# Changing a nanobody against a Planctomycetaceae acylphosphatase

The target is acylphosphatase from a Planctomycetaceae bacterium.

Target sequence: MTNSKKAMNVIRNRVIFTGRVQGVGFRYATNMQARSYRVGGYVRNLQDGTVELVIEGEREEVAWFIASVQERMTGVIKETNKTIEVASGEFAEFSVLY

Starting nanobody, numbered sequentially along the chain: EVQLVESGGGLVQAGGSLRLFCAASGFIPSTLESAWLRQAPGKRREWVALIGPLGTTYYADSVKDRFTISRDNAKNTVSLQMNSLKPEDTAIYFCARRLPGGGTLWGQGTQVTVSS

Structure prediction before any mutation:
Amino acid sequence: MTNSKKAMNVIRNRVIFTGRVQGVGFRYATNMQARSYRVGGYVRNLQDGTVELVIEGEREEVAWFIASVQERMTGVIKETNKTIEVASGEFAEFSVLY
Amino acid sequence: EVQLVESGGGLVQAGGSLRLFCAASGFIPSTLESAWLRQAPGKRREWVALIGPLGTTYYADSVKDRFTISRDNAKNTVSLQMNSLKPEDTAIYFCARRLPGGGTLWGQGTQVTVSS
């Protein structure tokens, strides 16, 4: 396997948002914002009341995207937990998962 | 060709204030997403404040209510007002602007040193 190993700046971040984050249009807003960034991945609600964002892309693009989500949703987010993971290259686009 | 240039850094006593400025030299839209980041000795660069195209702002918890990011579209500048400064705010401060289509335009950095 070749091209995924050549994408040295491609990273994956897993982000957990805690707060009043479900039932407030969070996933829809995040999905719409993703259209302006060169990222793949997904956003979904978790059963514990949090929102999970998994995002792959170039390091700076992923950082800008996460910052923009935090900016837009600043009124409902109490805590953001970010974990860096090895990118798989599996995401062709960004989507909402249910 | 197009550059961001920071100014306003310096030495200040704890409790004091500084205002940083970030001016664009050259032709780049003033409403692009813009941010201030900082890097303290031995630490990774961290996000401090962000201002979006519509003027909405975001701040790191460590600076919330003490720092204010603002934009002057006419002068194509982004500023960071820093109040109630603490020694832990000592860092090189960088402005950044997200380019259309991806990529980041960085400034050279300006040193802020807060002494006790």

All structures here are computer models, and every binding outcome is a prediction drawn from them rather than a measurement.

## Design 1: p.Pro53Ala

Pro53, in the binder's CDR2 loop, makes no lasting contact with the target. After p.Pro53Ala, does the binder hold on more or less avidly?

Prediction: More avidly, it seems.

The backbones of Ala53 and neighboring Leu54 now hydrogen-bond to target Glu71, and Leu54 also packs against it. Proline lacks a backbone NH, so replacing it probably gives the loop both a new donor and room to adjust. Binder Trp47 gains packing on target Glu60, although hydrogen bonds to target Glu60 and Gln70 are lost. This design becomes the parent, the basis for further changes.

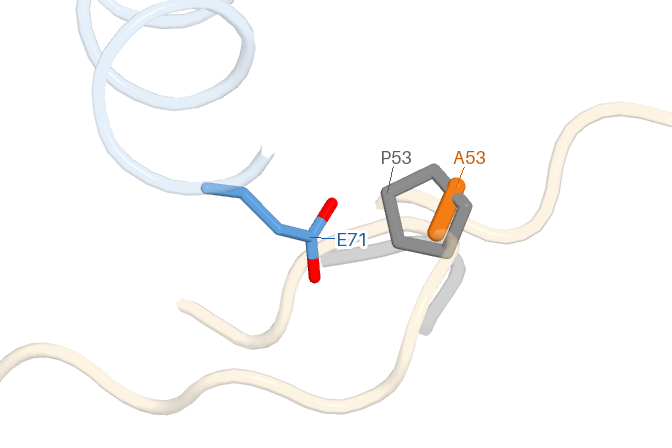
Close-up of p.Pro53Ala by target Glu71, with the old binder laid onto the new pose, the old side chain gray, the new one orange and the target blue. These views use one predicted model apiece and draw its polar contacts as dashes; the text follows the consensus of the predictions, so the two can differ.

## Design 2: p.Glu33Gln

Binder Glu33, in CDR1, hydrogen-bonds to target Tyr37 and rests against target Trp64. Is p.Glu33Gln neutral as far as binding goes?

Prediction: No, it's beneficial.

Gln33 keeps both contacts, adds packing on Tyr37 and hydrogen-bonds to the Trp64 backbone. An amide can donate hydrogen bonds where a carboxylate only accepts, and it should be easier to bury beside aromatic rings. The change joins the parent.

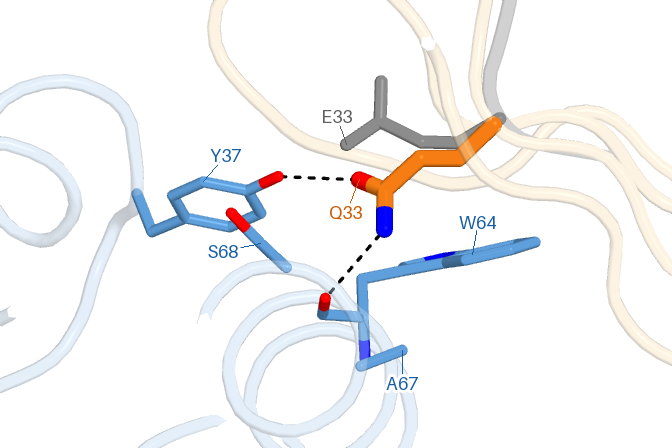
Close-up of p.Glu33Gln with target Tyr37, Trp64, Ala67 and Ser68.

## Design 3: p.Gly101Leu

In CDR3, the backbone of binder Gly101 hydrogen-bonds to target Arg38. What's the binding outcome of p.Gly101Leu?

Prediction: No meaningful shift.

Leu101 makes the same backbone bond, and its side chain apparently finds nothing to grip. The parent keeps glycine.

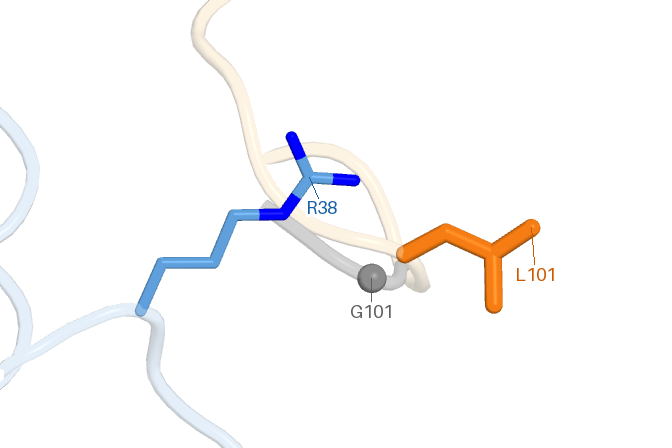
Close-up of p.Gly101Leu with target Arg38.

## Design 4: p.Gly55Arg

Binder Gly55, in CDR2, makes a backbone hydrogen bond to target Glu71. Is the p.Gly55Arg variant an improvement over the parent?

Prediction: No, it's on par.

The backbone bond remains, but no salt bridge appears. Opposite charges need suitable geometry to pair, which this position may not offer. Gly55 stays.

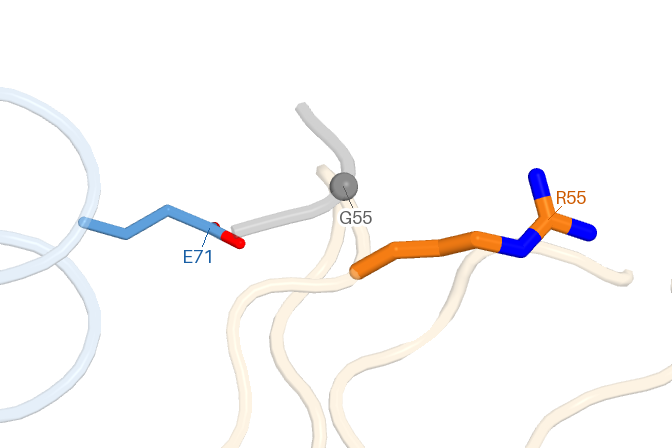
Close-up of p.Gly55Arg with target Glu71.

## Design 5: p.Pro29Ser and p.Leu32Arg

Neither Pro29 nor Leu32, both in the binder's CDR1, has a stable contact with the target. How is binding affected by p.Pro29Ser with p.Leu32Arg?

Prediction: It isn't, really.

Ser29 and Arg32 don't engage the target either, which likely explains the indifference to such different chemistry. Neither is kept.

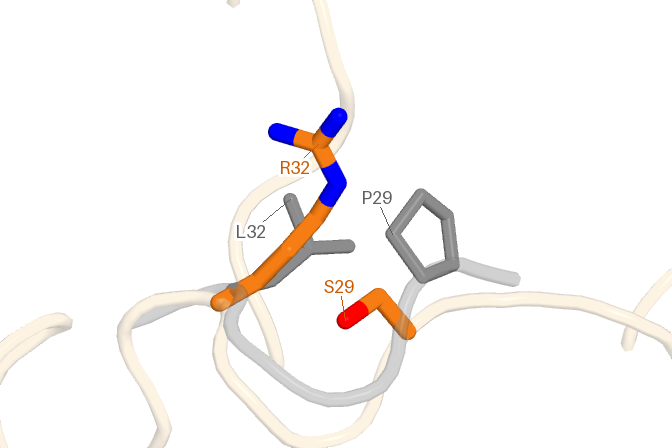
Close-up of p.Pro29Ser and p.Leu32Arg, with no target residue near enough to draw.

## Design 6: p.Thr56Ser and p.Gly103Pro

Binder Thr56, in CDR2, packs against target Glu71 and hydrogen-bonds to it through both backbone and side chain. Gly103, in CDR3, only grazes target Glu61. Is the binder improved by p.Thr56Ser with p.Gly103Pro?

Prediction: It appears not; binding stays about level.

Ser56 preserves all of threonine's contacts, suggesting that the methyl group is dispensable. Pro103 brushes target Arg38, and binder Thr104 gains packing on target Trp64, without evident benefit. The parent stands.

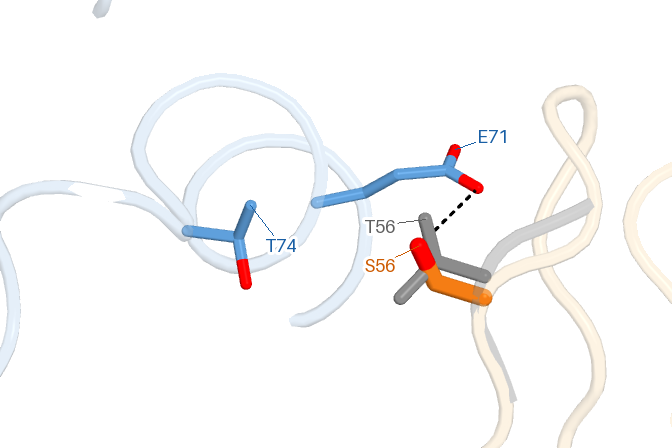
Close-up of p.Thr56Ser with target Glu71 and Thr74.

## Design 7: p.Gln33Phe

Binder Gln33 packs on target Tyr37 and Trp64, hydrogen-bonding to the former and to the latter's backbone. After p.Gln33Phe, does the binder attach more or less avidly?

Prediction: Much less avidly, it seems.

Phe33 lies against target Trp64, Ala67 and Ser68, but loses Tyr37 and both hydrogen bonds. Binder Gly101 also lets go of target Arg38. Despite its aromatic surroundings, this position seems to need a polar tip, which both glutamate and glutamine supply. Gln33 stays.

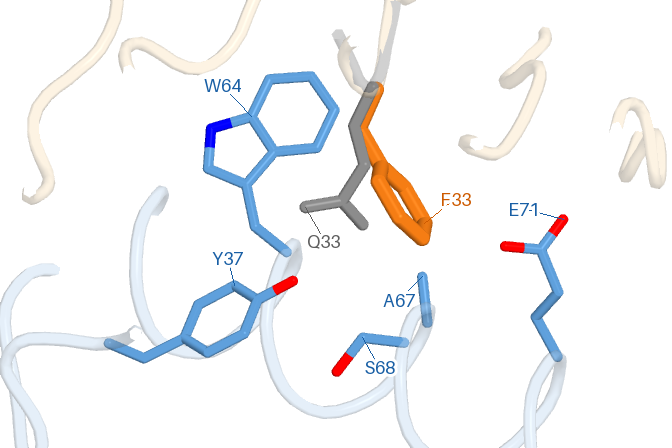
Close-up of p.Gln33Phe with target Tyr37, Trp64, Ala67, Ser68 and Glu71.

## Design 8: p.Ala53Lys

Binder Ala53 reaches target Glu71 through a backbone hydrogen bond. Is p.Ala53Lys a neutral change?

Prediction: Yes, neutral.

Lys53 makes that same bond and no salt bridge. This supports the idea that the earlier gain came from removing proline, since alanine and lysine both have a backbone NH. The parent keeps alanine.

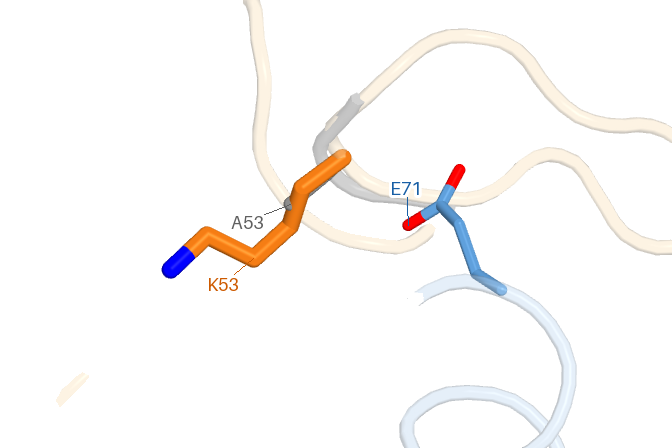
Close-up of p.Ala53Lys with target Glu71.

## Design 9: p.Leu54Ser and p.Ala96Pro

Binder Leu54 packs on target Glu71 and bonds to it through the backbone, while Ala96, at the base of CDR3, lightly contacts target Trp64. What's the binding outcome of p.Leu54Ser with p.Ala96Pro?

Prediction: A large reduction.

Locally, things look fine: Ser54 adds a hydrogen bond to Glu71, and Pro96 packs on Trp64. But binder Gly55 and Thr56 lose their backbone bonds to Glu71, and Gln33 stops packing on target Tyr37. Serine might rearrange CDR2, or proline might distort the strand entering CDR3; this pair cannot tell us which. Both are dropped.

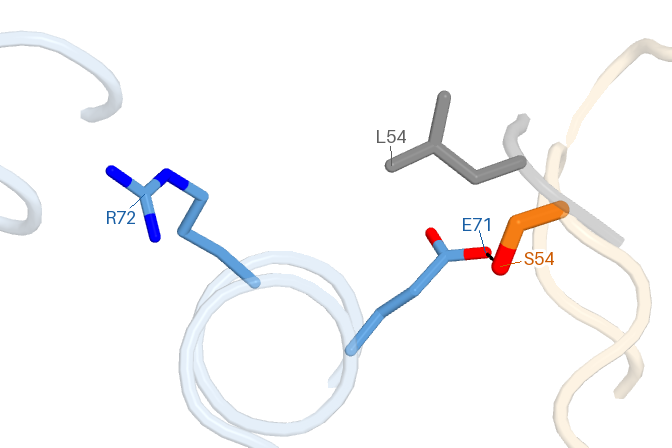
Close-up of p.Leu54Ser with target Glu71 and Arg72.

## Design 10: p.Gly52Tyr and p.Arg97Tyr

Binder Gly52, in CDR2, skims target Glu71, and Arg97, in CDR3, skims target Trp64. Does combining p.Gly52Tyr with p.Arg97Tyr improve on the parent?

Prediction: No, it's a big step backward.

The modeled complex has no trustworthy arrangement, so there are no contacts to interpret. A ring in place of glycine could crowd CDR2, but either change might be responsible. Neither is kept.

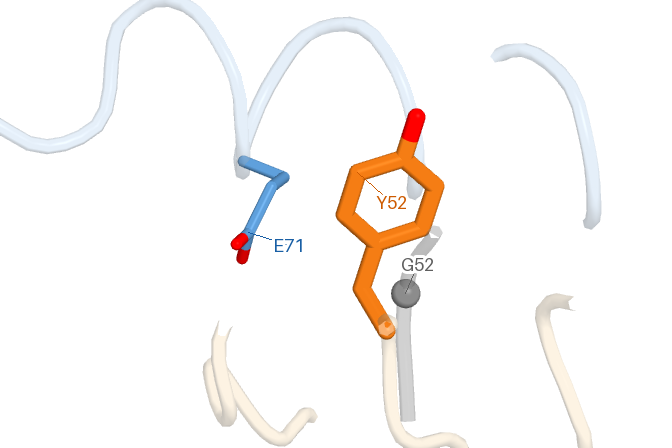
Close-up of p.Gly52Tyr with target Glu71.

## Design 11: p.Arg98Tyr and p.Gly102Arg

In CDR3, binder Arg98 forms a salt bridge with target Glu61, hydrogen-bonds to the backbone of target Ser36 and packs on target Tyr37 and Trp64. Binder Gly102 just brushes target Arg38 and Glu61. How is binding affected by p.Arg98Tyr with p.Gly102Arg?

Prediction: Positively.

Tyr98 keeps the Ser36 bond and the aromatic packing, and replaces the salt bridge with a hydrogen bond and packing on Glu61. Arg102 only grazes Arg38. Binder Gly101 trades its Arg38 bond for a backbone-to-backbone bond with Ser36, and Thr104 packs on Trp64. A ring tipped with a hydroxyl plausibly suits this partly aromatic, partly polar patch, though neither change is tested alone. Both enter the parent.

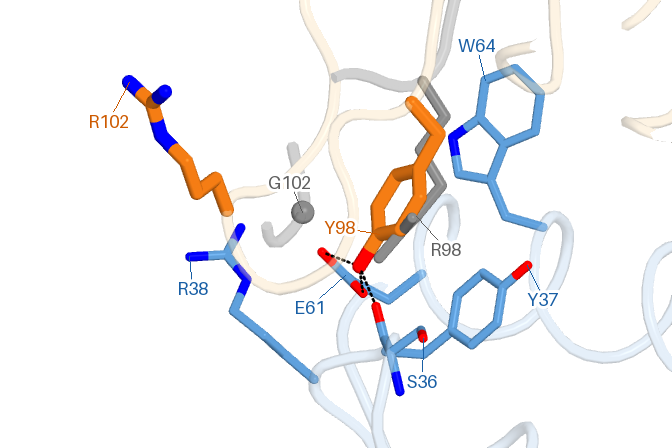
Close-up of p.Arg98Tyr and p.Gly102Arg with target Ser36, Tyr37, Arg38, Glu61 and Trp64.

## Design 12: p.Ser34Thr and p.Arg97Phe

Binder Ser34, in CDR1, and Arg97 each make only glancing contact with target Trp64. Is the binder improved by p.Ser34Thr with p.Arg97Phe?

Prediction: It appears not; binding is much the same.

Both replacements remain marginal to Trp64, and binder Gln33 loses its packing on target Tyr37. A ring seems tolerable at 97, shifting suspicion for design 10 toward Tyr52. The parent is unchanged.

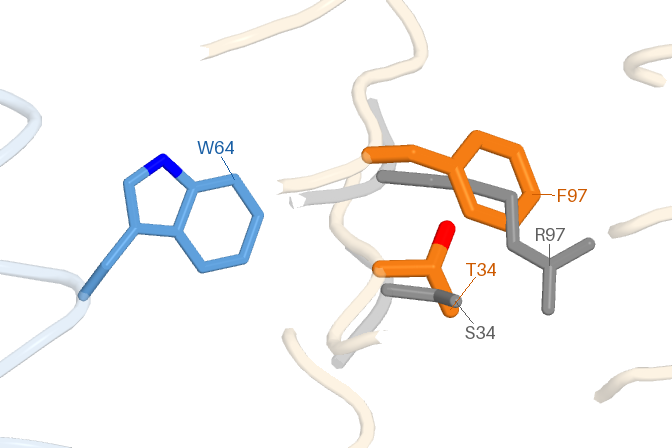
Close-up of p.Ser34Thr and p.Arg97Phe with target Trp64.

## Design 13: p.Gly55His

Binder Gly55 still offers its backbone hydrogen bond to target Glu71. After p.Gly55His, is binding more or less avid?

Prediction: Apparently neither; it looks unchanged.

Like arginine before it, histidine keeps the backbone bond and adds no contact of its own. Glycine remains.

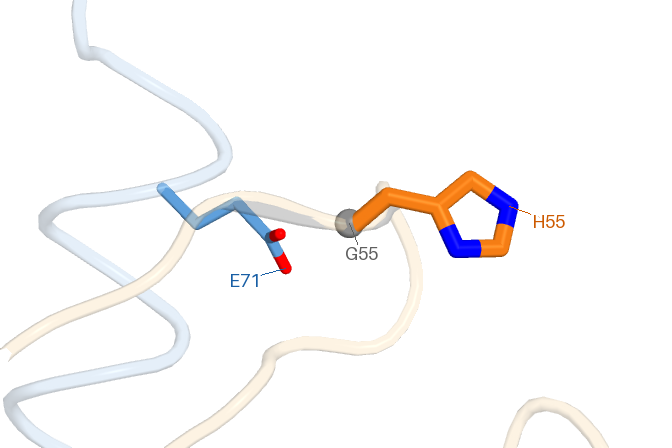
Close-up of p.Gly55His with target Glu71.

## Design 14: p.Gly52Arg

Binder Gly52 sits at the edge of contact with target Glu71. Is p.Gly52Arg neutral for binding?

Prediction: No, it's strongly detrimental.

Arg52 packs on target Ala67 and Glu71 and hydrogen-bonds to target Gln70 and the Ala67 backbone. However, the binder shifts on the target: its Gln33 loses packing on target Tyr37, and its Tyr58 loses a bond to the Glu71 backbone. Together with the tyrosine result, this suggests that bulk at 52 prevents CDR2 from seating closely. Gly52 stays.

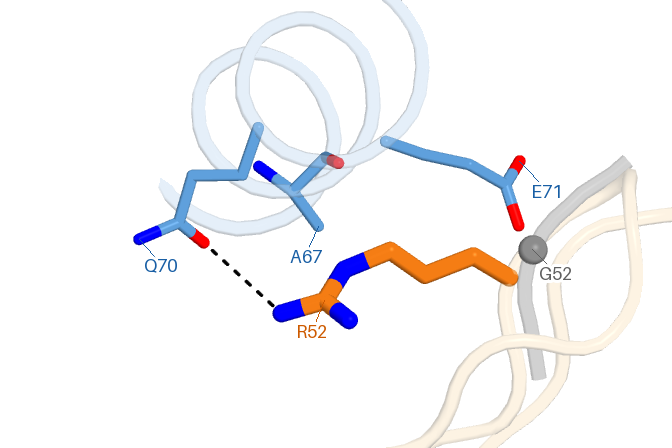
Close-up of p.Gly52Arg with target Ala67, Gln70 and Glu71.

## Design 15: p.Gly55Ser

Binder Gly55 contacts target Glu71 through its main chain. What's the binding outcome of p.Gly55Ser?

Prediction: No appreciable shift.

Ser55 makes the same bond. Arginine, histidine and serine all behave like glycine, so the backbone seems to do the work here. The change is not kept.

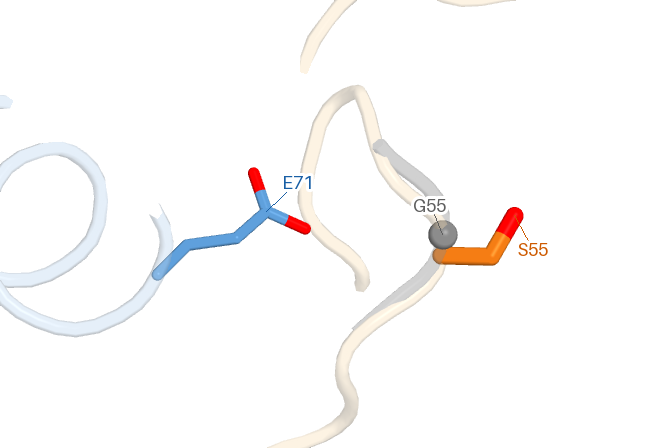
Close-up of p.Gly55Ser with target Glu71.

## Design 16: p.Leu54Met

Binder Leu54 provides packing and a backbone hydrogen bond to target Glu71. Is the p.Leu54Met variant better than the parent?

Prediction: No, they're about even.

Met54 reproduces both contacts, as one might expect from a similarly sized hydrophobic side chain. Leucine stays.

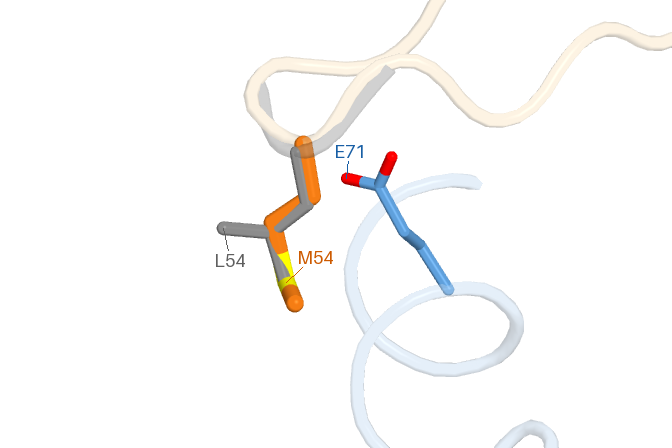
Close-up of p.Leu54Met with target Glu71.

## The resulting nanobody

The best overall is design 11, carrying p.Glu33Gln, p.Pro53Ala, p.Arg98Tyr and p.Gly102Arg. It is predicted to bind far better than the starting nanobody, with a confidently modeled interface.

Final sequence: EVQLVESGGGLVQAGGSLRLFCAASGFIPSTLQSAWLRQAPGKRREWVALIGALGTTYYADSVKDRFTISRDNAKNTVSLQMNSLKPEDTAIYFCARYLPGRGTLWGQGTQVTVSS

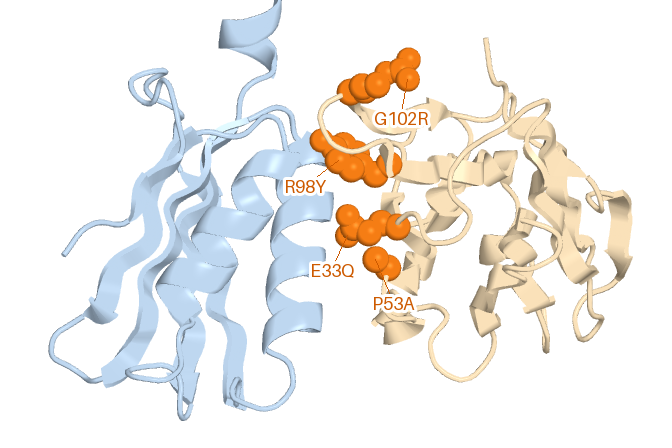
The whole final complex, with the target pale blue, the binder pale orange and side chains that differ from the start as orange spheres.

## What this target wants

The predictions favor a binder that surrounds the target's helical Trp64, here using Gln33, Ala35, Trp47, Leu50, Ala96, Tyr98 and Thr104. Binder position 33 does best with a neutral amide that bonds to both target Tyr37 and the Trp64 backbone. At 98, tyrosine, introduced alongside Arg102, covers target Tyr37, Glu61 and Trp64 while bonding to Glu61 and the Ser36 backbone.

The other anchor is target Glu71, held by the backbone of binder residues 53 to 56. The models favor glycine at 52, no proline at 53, and leucine or methionine at 54. Threonine or serine supplies a hydroxyl at 56, while 55 accepts varied side chains. Positive charges at 53 or 55 bring no predicted gain.

The predictions argue against bulk at 52, phenylalanine at 33, and Ser54 combined with Pro96. All of these disrupt the wider interface in the models, even when the new side chain gains contacts of its own.